# Reading a Helical Groove: A Minibinder against a Bacterial Transcriptional Regulator

The target is a helix-turn-helix transcriptional regulator from Bacteroidota, or perhaps one domain of it. Proteins of this family typically bind DNA to control gene expression.

Target sequence: MKLNNPDLKNDKKQTTSGKKESCTKIIQPVQDALYVLSGKWKLPIIISLTYGNKRFSQMAREIPKITDRMLAKELRELEINQLVKRKVYDSIPVMVEYSLTEYGKTLNPAIDELYKWGVQHRKKIIGKD

The site poses a mixed chemical problem. At its centre lies a greasy strip built from Trp41, Leu43, Pro44, Ile47, Tyr51, Ile111 and Tyr115 of the target. Around it stand charged residues: Lys40, Lys65, Arg69 and Arg122 are basic, while Asp112 is acidic. A binder must bury nonpolar surface in the middle and still satisfy charge at the edges.

The starting binder is a 63-residue minibinder of three helices.

Starting binder sequence: SEEEEARFYEAADRFLENGGSDDGYREVLSAFDDLVEAEGGDDVSPEAVFYFSLALYAYLKSQ

Predicted complex (target, then binder):
């Protein structure tokens, strides 16, 4: 299943039983959150911007070897999802700066919980010696 | 490539276990850079990028 399916917005049109509606109510929000973070480079970009407003080149230095093409693509998708905003300053030369929106900052608690769980999971399954 | 991957995961594990020093993070960066270079940017696995993200988060949080 998958995918970026917008038909899920039509749940209000569907005839649903209470049981099906309960399962959908639990699963769908998690799927929506995972969709927003899809793409292997989105998480490092969001983390970089959590710790300061950055120019394109600054993010590229923090995330080794992300290509300019991929960084630009991921930033555009994050802008479309209203997680990142771009600001142009009328300086000489012109300066462009990226930052998290206020909505984008609401991801911070979720990232912190993913970090905690990821460290724990690594110790349990992958990193034991 | 398997050698670069092992170096990266070992460096990242050590860094995450020891609470994040500048030297430890520098080793993670160097190992990740070598891994991505060996595999090409688009071919590096999502798992490696995710694990790098954990190290990045730990490092920036400690600053």
């Amino acid at each position: 299943m998958k995918l970026n399916n917008p038909d899920l917005k039509n749940d209000k049109k569907q005839t649903t039983s209470g049981k099906k509606e309960s399962c959908t109510k639990i699963i769908q929000p998690v799927q929506d959150a995972l969709y927003v973070l899809s793409g292997k480079w989105k998480l490092p970009i969001i983390i970089s911007l959590t710790y300061g407003n950055k120019r394109f080149s600054q993010m590229a230095r923090e995330i080794p070897k992300i290509t300019d093409r991929m960084l630009a693509k991921e930033l555009r998708e994050l802008e479309i999802n209203q997680l990142v905003k771009r600001k142009v300053y009328d300086s000489i030369p012109v300066m462009v700066e990226y930052s998290l929106t206020e909505y984008g900052k609401t991801l911070n608690p979720a990232i912190d919980e993913l970090y905690k769980w990821g460290v724990q999971h690594r110790k349990k399954i992958i990193g034991k010696d | 490539s398997e050698e670069e991957e092992a170096r990266f995961y070992e460096a990242a594990d050590r860094f995450l276990e020891n609470g994040g020093s500048d030297d430890g993070y520098r080793e993670v960066l160097s190992a990740f850079d070598d891994l991505v270079e060996a595999e090409g940017g688009d071919d590096v696995s999502p798992e490696a990028v995710f694990y790098f993200s954990l190290a990045l988060y730990a490092y920036l949080k400690s600053q």

Its helix 3 lies along the greasy strip, helix 2 and the following loop face Lys40, Pro64, Lys65 and Arg69, and helix 1 reaches Arg122. Mutations are tried in turn on the parent sequence, meaning the best design so far, and a mutation is carried forward only if it is predicted to improve on that parent. The structures and the outcomes alike are computed, and no experiment has yet tested any of them.

## 1. Y51V

Tyr51 of the binder sits on helix 3, where it packs against the target's Arg122 and hydrogen-bonds to it. The mutation to valine removes both the ring and the hydroxyl.

The Y51V variant shows essentially unchanged predicted binding, and the parent sequence stays as it was. In the model Val51 still packs on Arg122, but the hydrogen bond is gone. The likely inference is that this polar contact contributes little, and that a modest nonpolar side chain can cover the arginine well enough.

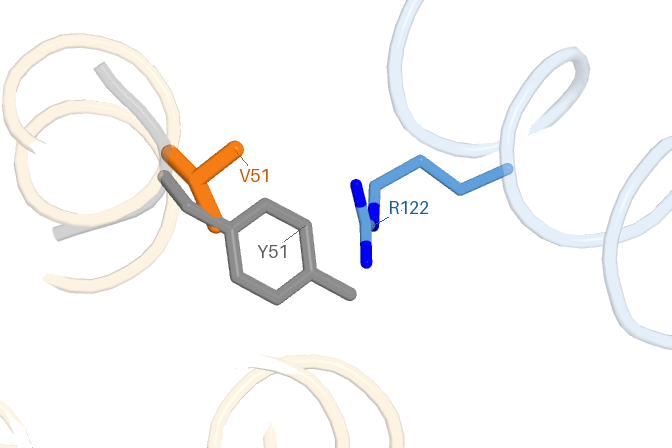
Close-up of Y51V, with the old side chain in gray, the new one in orange and the target's Arg122 in blue. Throughout, dashed lines are the polar contacts of just the one model drawn; the discussion ignores those that don't recur across predictions.

## 2. S53F

Ser53 lies on the binder's helix 3, facing the middle of the site, where it packs on Leu43 and Pro44 of the target. Phenylalanine puts a large aromatic ring in place of a very small side chain.

S53F on the binder: predicted binding is down relative to the parent sequence, which is retained. The model gives no reliable placement for the new ring, so there are no contacts to compare. Size is the probable difficulty, since the space that holds a serine may not admit a phenyl group.

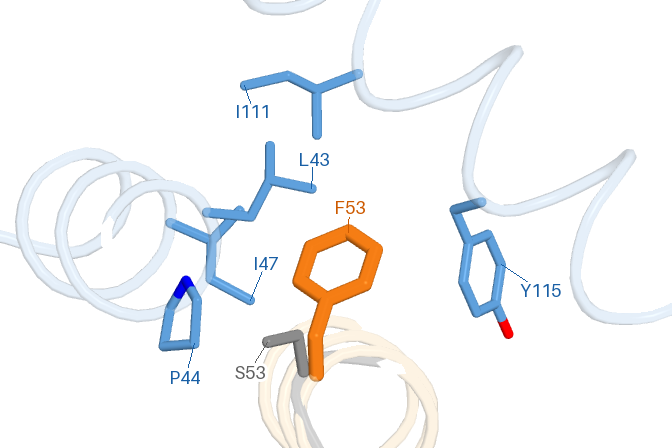
Close-up of S53F beside Leu43, Pro44, Ile47, Ile111 and Tyr115 of the target.

## 3. S53T

The same serine, packed on the target's Leu43 and Pro44, now becomes threonine. This is a much gentler mutation: the hydroxyl remains and a single methyl group is added.

The binding outcome for S53T, with the parent sequence as the point of comparison, is a predicted loss. The position of Thr53 is again left unresolved by the model. If crowding is the cause, as the phenylalanine variant also suggests, there is little spare room here even for one methyl group.

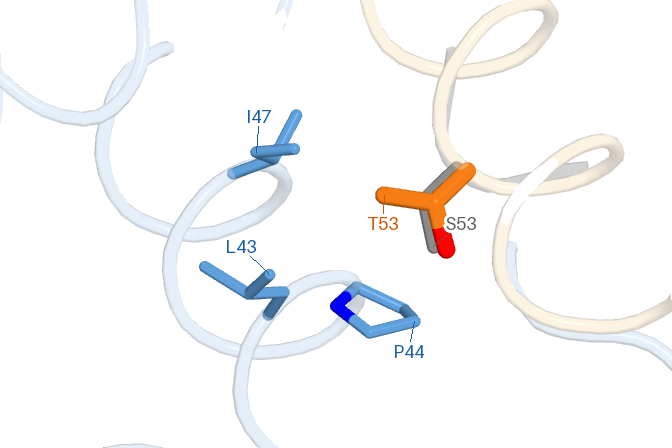
Close-up of S53T beside Leu43, Pro44 and Ile47 of the target.

## 4. F32D

Phe32, on the binder's helix 2, packs against Trp41 and Pro64 of the target. Aspartate replaces this aromatic ring with a short, negatively charged side chain.

The binder bearing F32D is predicted to underperform the parent sequence, so phenylalanine remains. No dependable position emerges for Asp32. The likely reason is polarity: a carboxylate is a poor partner for the nonpolar surfaces of tryptophan and proline, and burying its charge there would be costly.

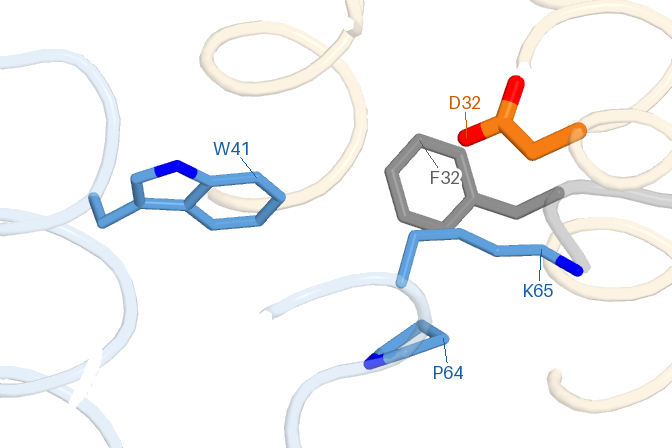
Close-up of F32D beside Trp41, Pro64 and Lys65 of the target.

## 5. S53K

Ser53 of the binder, in contact with the target's Leu43 and Pro44, is exchanged this time for lysine, which is both long and positively charged.

The predicted binding outlook for S53K is strongly negative, and the parent sequence is unchanged. The model cannot place the lysine with confidence. Bulk alone could account for some of this, as it could for the other replacements of Ser53, but a positive charge next to a nonpolar surface probably adds a further penalty.

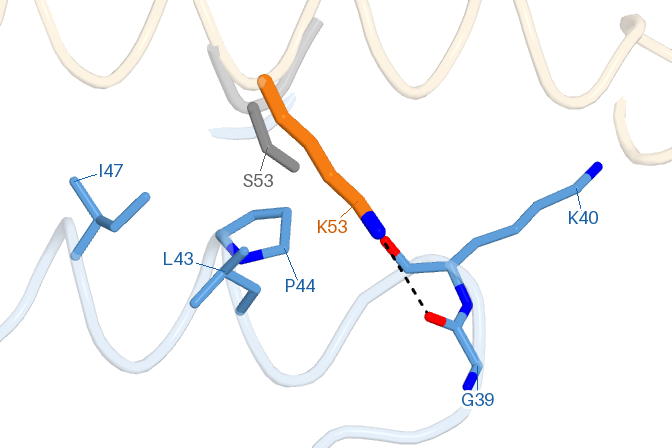
Close-up of S53K beside Gly39, Lys40, Leu43, Pro44 and Ile47 of the target.

## 6. K61G

Lys61 stands near the end of the binder's helix 3 and forms a salt bridge with Asp112 of the target. Glycine removes the whole side chain, and the charge with it.

The K61G variant is predicted to bind about as well as the parent sequence, and is not carried forward. Gly61 keeps only a marginal contact with the target's Tyr51, while Leu16 of the binder now packs on the target's Val119. The salt bridge therefore seems to be worth little in the prediction, perhaps because such edge contacts compete with water.

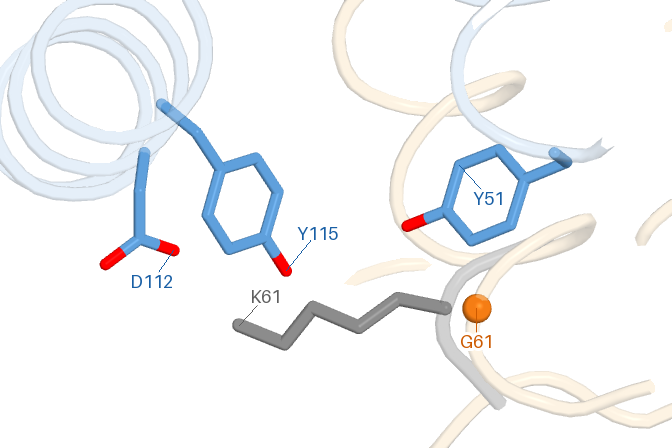
Close-up of K61G beside Tyr51, Asp112 and Tyr115 of the target.

## 7. D33H

Asp33, on the binder's helix 2, packs on Lys65 of the target. Histidine is larger, and it gives up the aspartate's negative charge while staying polar.

D33H on the binder: predicted binding is flat relative to the parent sequence, which stands. His33 still packs on Lys65. Elsewhere on the binder, Glu37 comes to pack on the same lysine, and the backbone of Gly41 hydrogen-bonds to Lys40 of the target. A polar side chain that keeps the Lys65 contact appears sufficient here, even without a full negative charge.

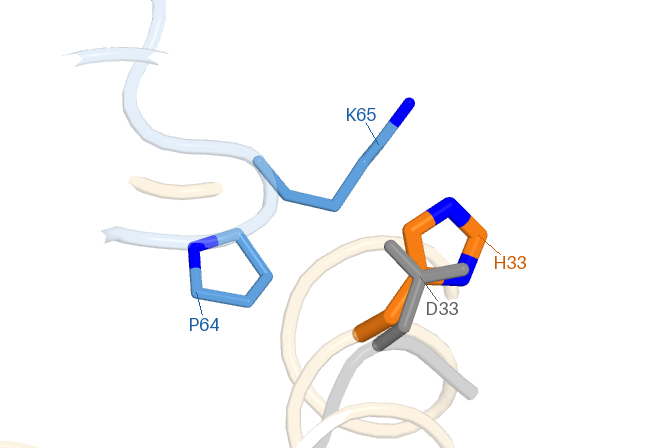
Close-up of D33H beside Pro64 and Lys65 of the target.

## 8. D33L

The same aspartate, still packed on the target's Lys65, is now replaced by leucine, which is purely nonpolar.

The binding outcome for D33L, with the parent sequence as the point of comparison, is a large predicted loss. Leu33 has no well-defined position in the model. Set beside the histidine variant, this suggests that polarity matters more than charge at position 33: a greasy side chain offers the lysine's ammonium group nothing.

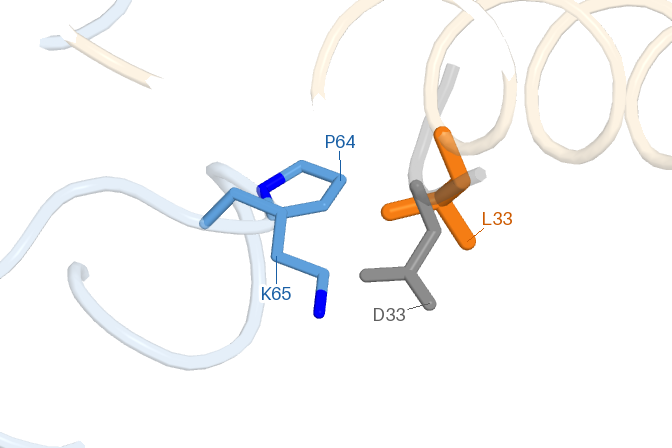
Close-up of D33L beside Pro64 and Lys65 of the target.

## 9. Y51F

Tyr51 of the binder, which packs on and hydrogen-bonds to the target's Arg122, becomes phenylalanine. The ring is kept and only the hydroxyl is lost, so the variant isolates the hydrogen bond.

The binder bearing Y51F is predicted to perform like the parent sequence, which is kept. Phe51 packs on Arg122 without the hydrogen bond. Together with the valine variant, this supports the inference that covering the arginine is enough and that the hydroxyl is dispensable.

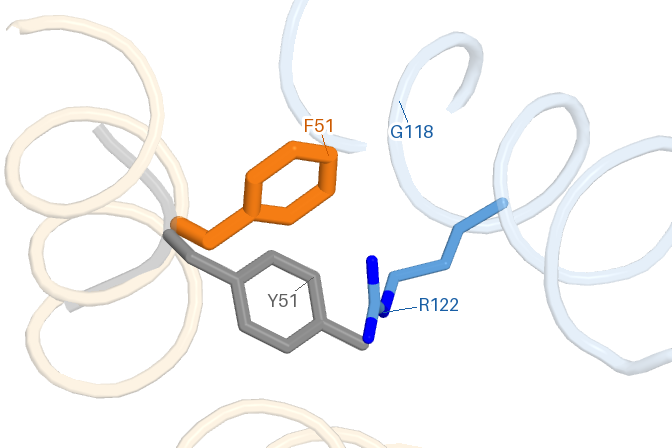
Close-up of Y51F beside Gly118 and Arg122 of the target.

## 10. K61R

Lys61 of the binder, salt-bridged to the target's Asp112, is changed to arginine. The positive charge is preserved on a larger head group.

The predicted binding outlook for K61R is neutral, and lysine stays. Arg61 keeps the salt bridge to Asp112 and also packs on the target's Tyr51. The extra contact brings no visible benefit, which agrees with the glycine variant: the prediction is not very sensitive to what occupies this position.

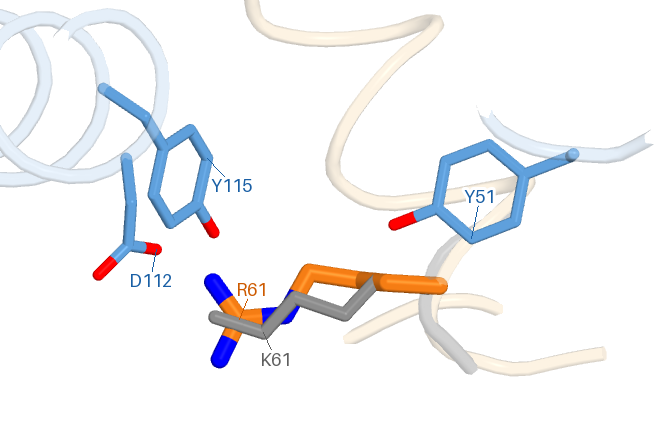
Close-up of K61R beside Tyr51, Asp112 and Tyr115 of the target.

## 11. G41A

Gly41 sits in the loop between helices 2 and 3 of the binder and makes only slight contact with Lys40 of the target. Alanine adds one methyl group.

The G41A variant shows better predicted binding, and it becomes the new parent sequence. Ala41 packs on Met70 of the target, and its backbone hydrogen-bonds to Lys40. Nearby, the binder's Glu37 now packs on Lys65 and Pro46 on Lys40. A likely contribution is that alanine is less flexible than glycine, which would help the loop hold its shape.

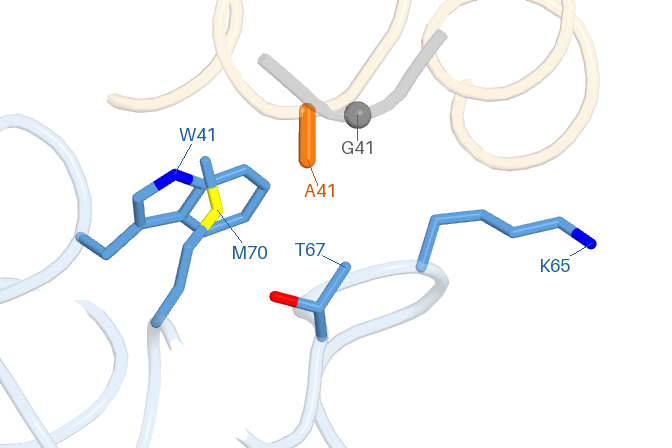
Close-up of G41A beside Trp41, Lys65, Thr67 and Met70 of the target.

## 12. Y57W

Tyr57, on the binder's helix 3, is central to the greasy strip. It packs on Ile47, Tyr51, Ile111, Asp112 and Tyr115 of the target and hydrogen-bonds to Asp112. Tryptophan is a larger aromatic residue that can still form a hydrogen bond.

Y57W on the binder: predicted binding is down relative to the parent sequence, which keeps its tyrosine. Trp57 retains all of these contacts and adds Thr50, while the binder's Tyr51 loses its hydrogen bond to Arg122. The listed contacts do not explain the loss; the extra bulk may simply fit less well.

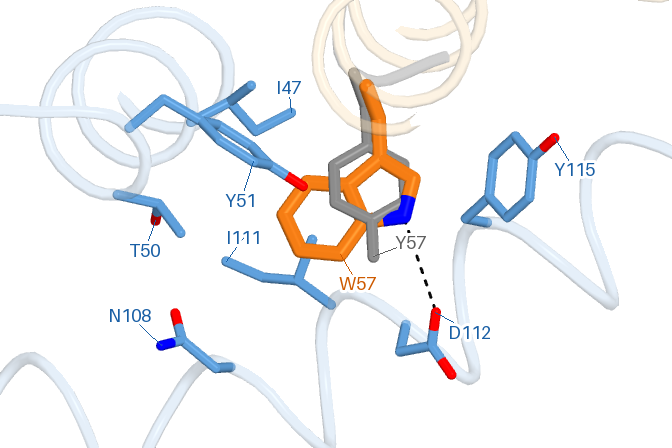
Close-up of Y57W beside Ile47, Thr50, Tyr51, Asn108, Ile111, Asp112 and Tyr115 of the target.

## 13. L56A

Leu56 of the binder's helix 3 packs on Pro44 and Ile47 of the target. Alanine cuts the side chain back to a single methyl group.

The binding outcome for L56A, with the parent sequence as the point of comparison, is a large predicted loss. Ala56 is not confidently positioned in the model. The natural inference is lost nonpolar contact, because alanine is too small to cover the surface that leucine buries.

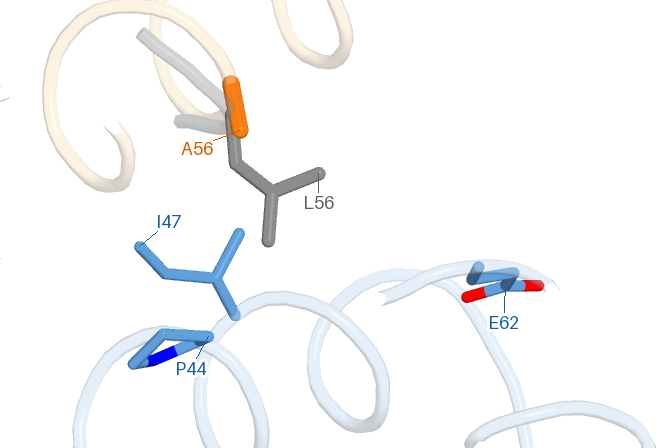
Close-up of L56A beside Pro44, Ile47 and Glu62 of the target.

## 14. F32I

Phe32 of the binder, resting on Trp41 and Pro64 of the target, becomes isoleucine. The side chain remains nonpolar but is no longer aromatic.

The binder bearing F32I is predicted to underperform the parent sequence, so phenylalanine is retained. Ile32 keeps Pro64 but loses Trp41. Other binder contacts go too: Asp33's salt bridge and Glu37's packing, both with Lys65, and Val44's packing on Trp41. The smaller, non-aromatic side chain probably cannot span both target residues.

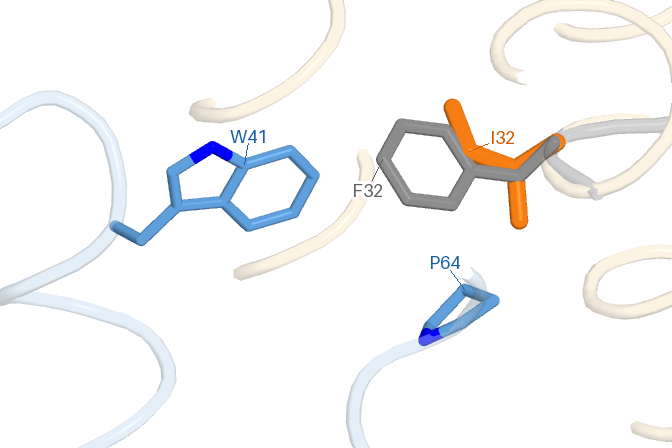
Close-up of F32I beside Trp41 and Pro64 of the target.

## 15. E37L

Glu37, at the end of the binder's helix 2, packs on Lys65 of the target and forms a salt bridge with it. Leucine is similar in size but uncharged.

The predicted binding outlook for E37L is negative, and glutamate stays. Leu37 still packs on Lys65, but the salt bridge is gone. Since the packing survives, the missing negative charge is the likely cause.

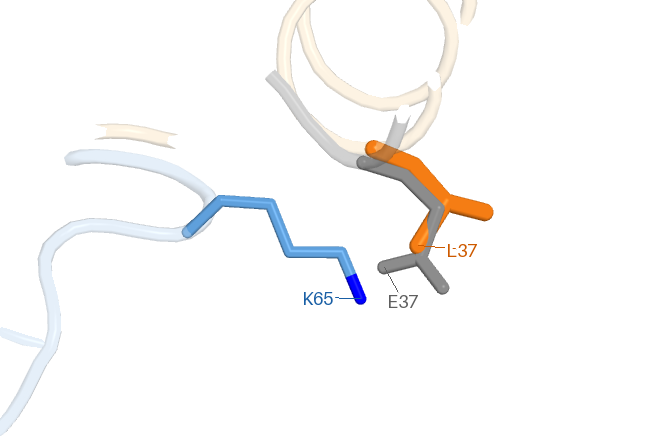
Close-up of E37L beside Lys65 of the target.

## 16. L29W

Leu29, on the binder's helix 2, packs on Pro64 of the target. Tryptophan replaces it with a much larger aromatic side chain.

The L29W variant shows far better predicted binding, and it becomes the parent sequence, now carrying G41A + L29W. The contact list hardly accounts for the size of this gain: Trp29 still packs on Pro64 alone, and the binder's Phe52 loses its packing on Ile63. One plausible reason is that the broad aromatic surface covers the proline more fully.

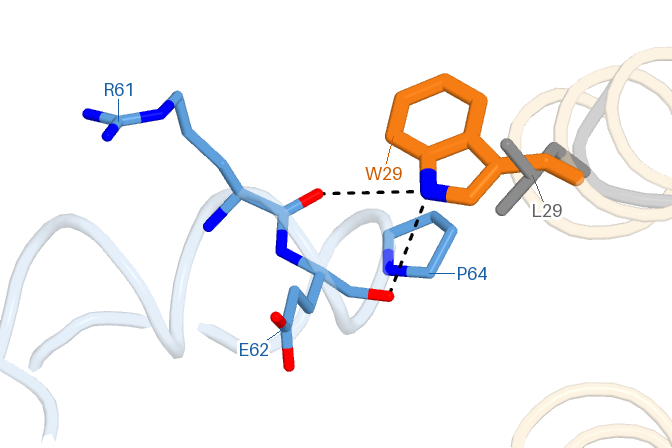
Close-up of L29W beside Arg61, Glu62 and Pro64 of the target.

## 17. D13P

Asp13, on the binder's helix 1, packs on Arg122 of the target and forms a salt bridge with it. Proline is uncharged and fits poorly within a helix.

D13P on the binder: predicted binding is down relative to the parent sequence, which keeps its aspartate. Pro13 still packs on Arg122, and the binder's Glu17 now packs on Lys123, but the salt bridge is lost. That loss is a likely cause, although strain in the helix cannot be excluded.

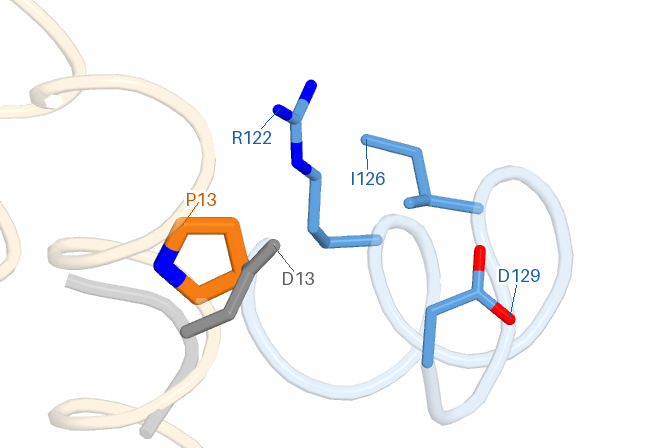
Close-up of D13P beside Arg122, Ile126 and Asp129 of the target.

## The final design

The best design overall is the parent sequence carrying G41A + L29W, predicted to bind far better than the starting binder.

Final binder sequence: SEEEEARFYEAADRFLENGGSDDGYREVWSAFDDLVEAEGADDVSPEAVFYFSLALYAYLKSQ

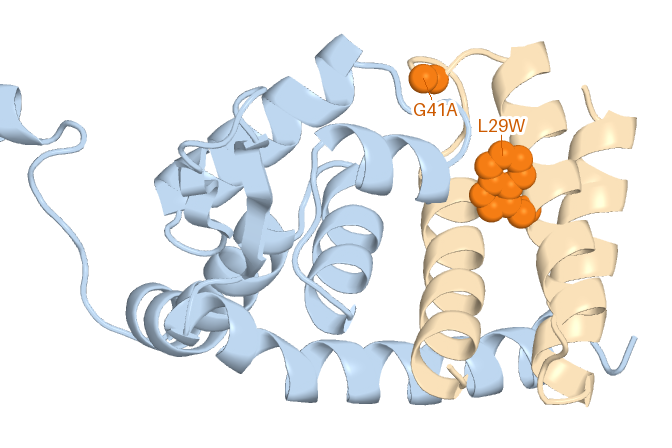
The whole final complex, with the target in pale blue, the binder in pale orange and the side chains that differ from the start, at positions 29 and 41, as orange spheres.

## What this target wants from a binder

The predictions favor a binder whose helix 3 fills the greasy strip with side chains of closely matched size. Position 56 needs a leucine-sized nonpolar group over Pro44 and Ile47. Position 57 favors tyrosine over tryptophan. Position 53 wants something as small as serine, since threonine, phenylalanine and lysine are all predicted to do worse there.

On helix 2, aromatic residues suit the patch around Pro64. Phenylalanine at 32 outperforms both isoleucine and aspartate, and tryptophan at 29 gives the largest predicted gain, though its contacts only partly explain why. Facing Lys65, position 33 tolerates aspartate or histidine but not leucine, and position 37 favors glutamate over leucine. In the loop, alanine at 41 is preferred to glycine.

Not every polar contact matters equally. The hydrogen bond from Tyr51 to Arg122 and the salt bridge from Lys61 to Asp112 can both be removed with little predicted cost. Asp13 opposite Arg122 seems worth keeping, but proline is its only tested replacement, so the role of charge there remains uncertain. What the predictions advise against is bulk at position 53, a shortened side chain at 56, and purely greasy residues facing Lys65.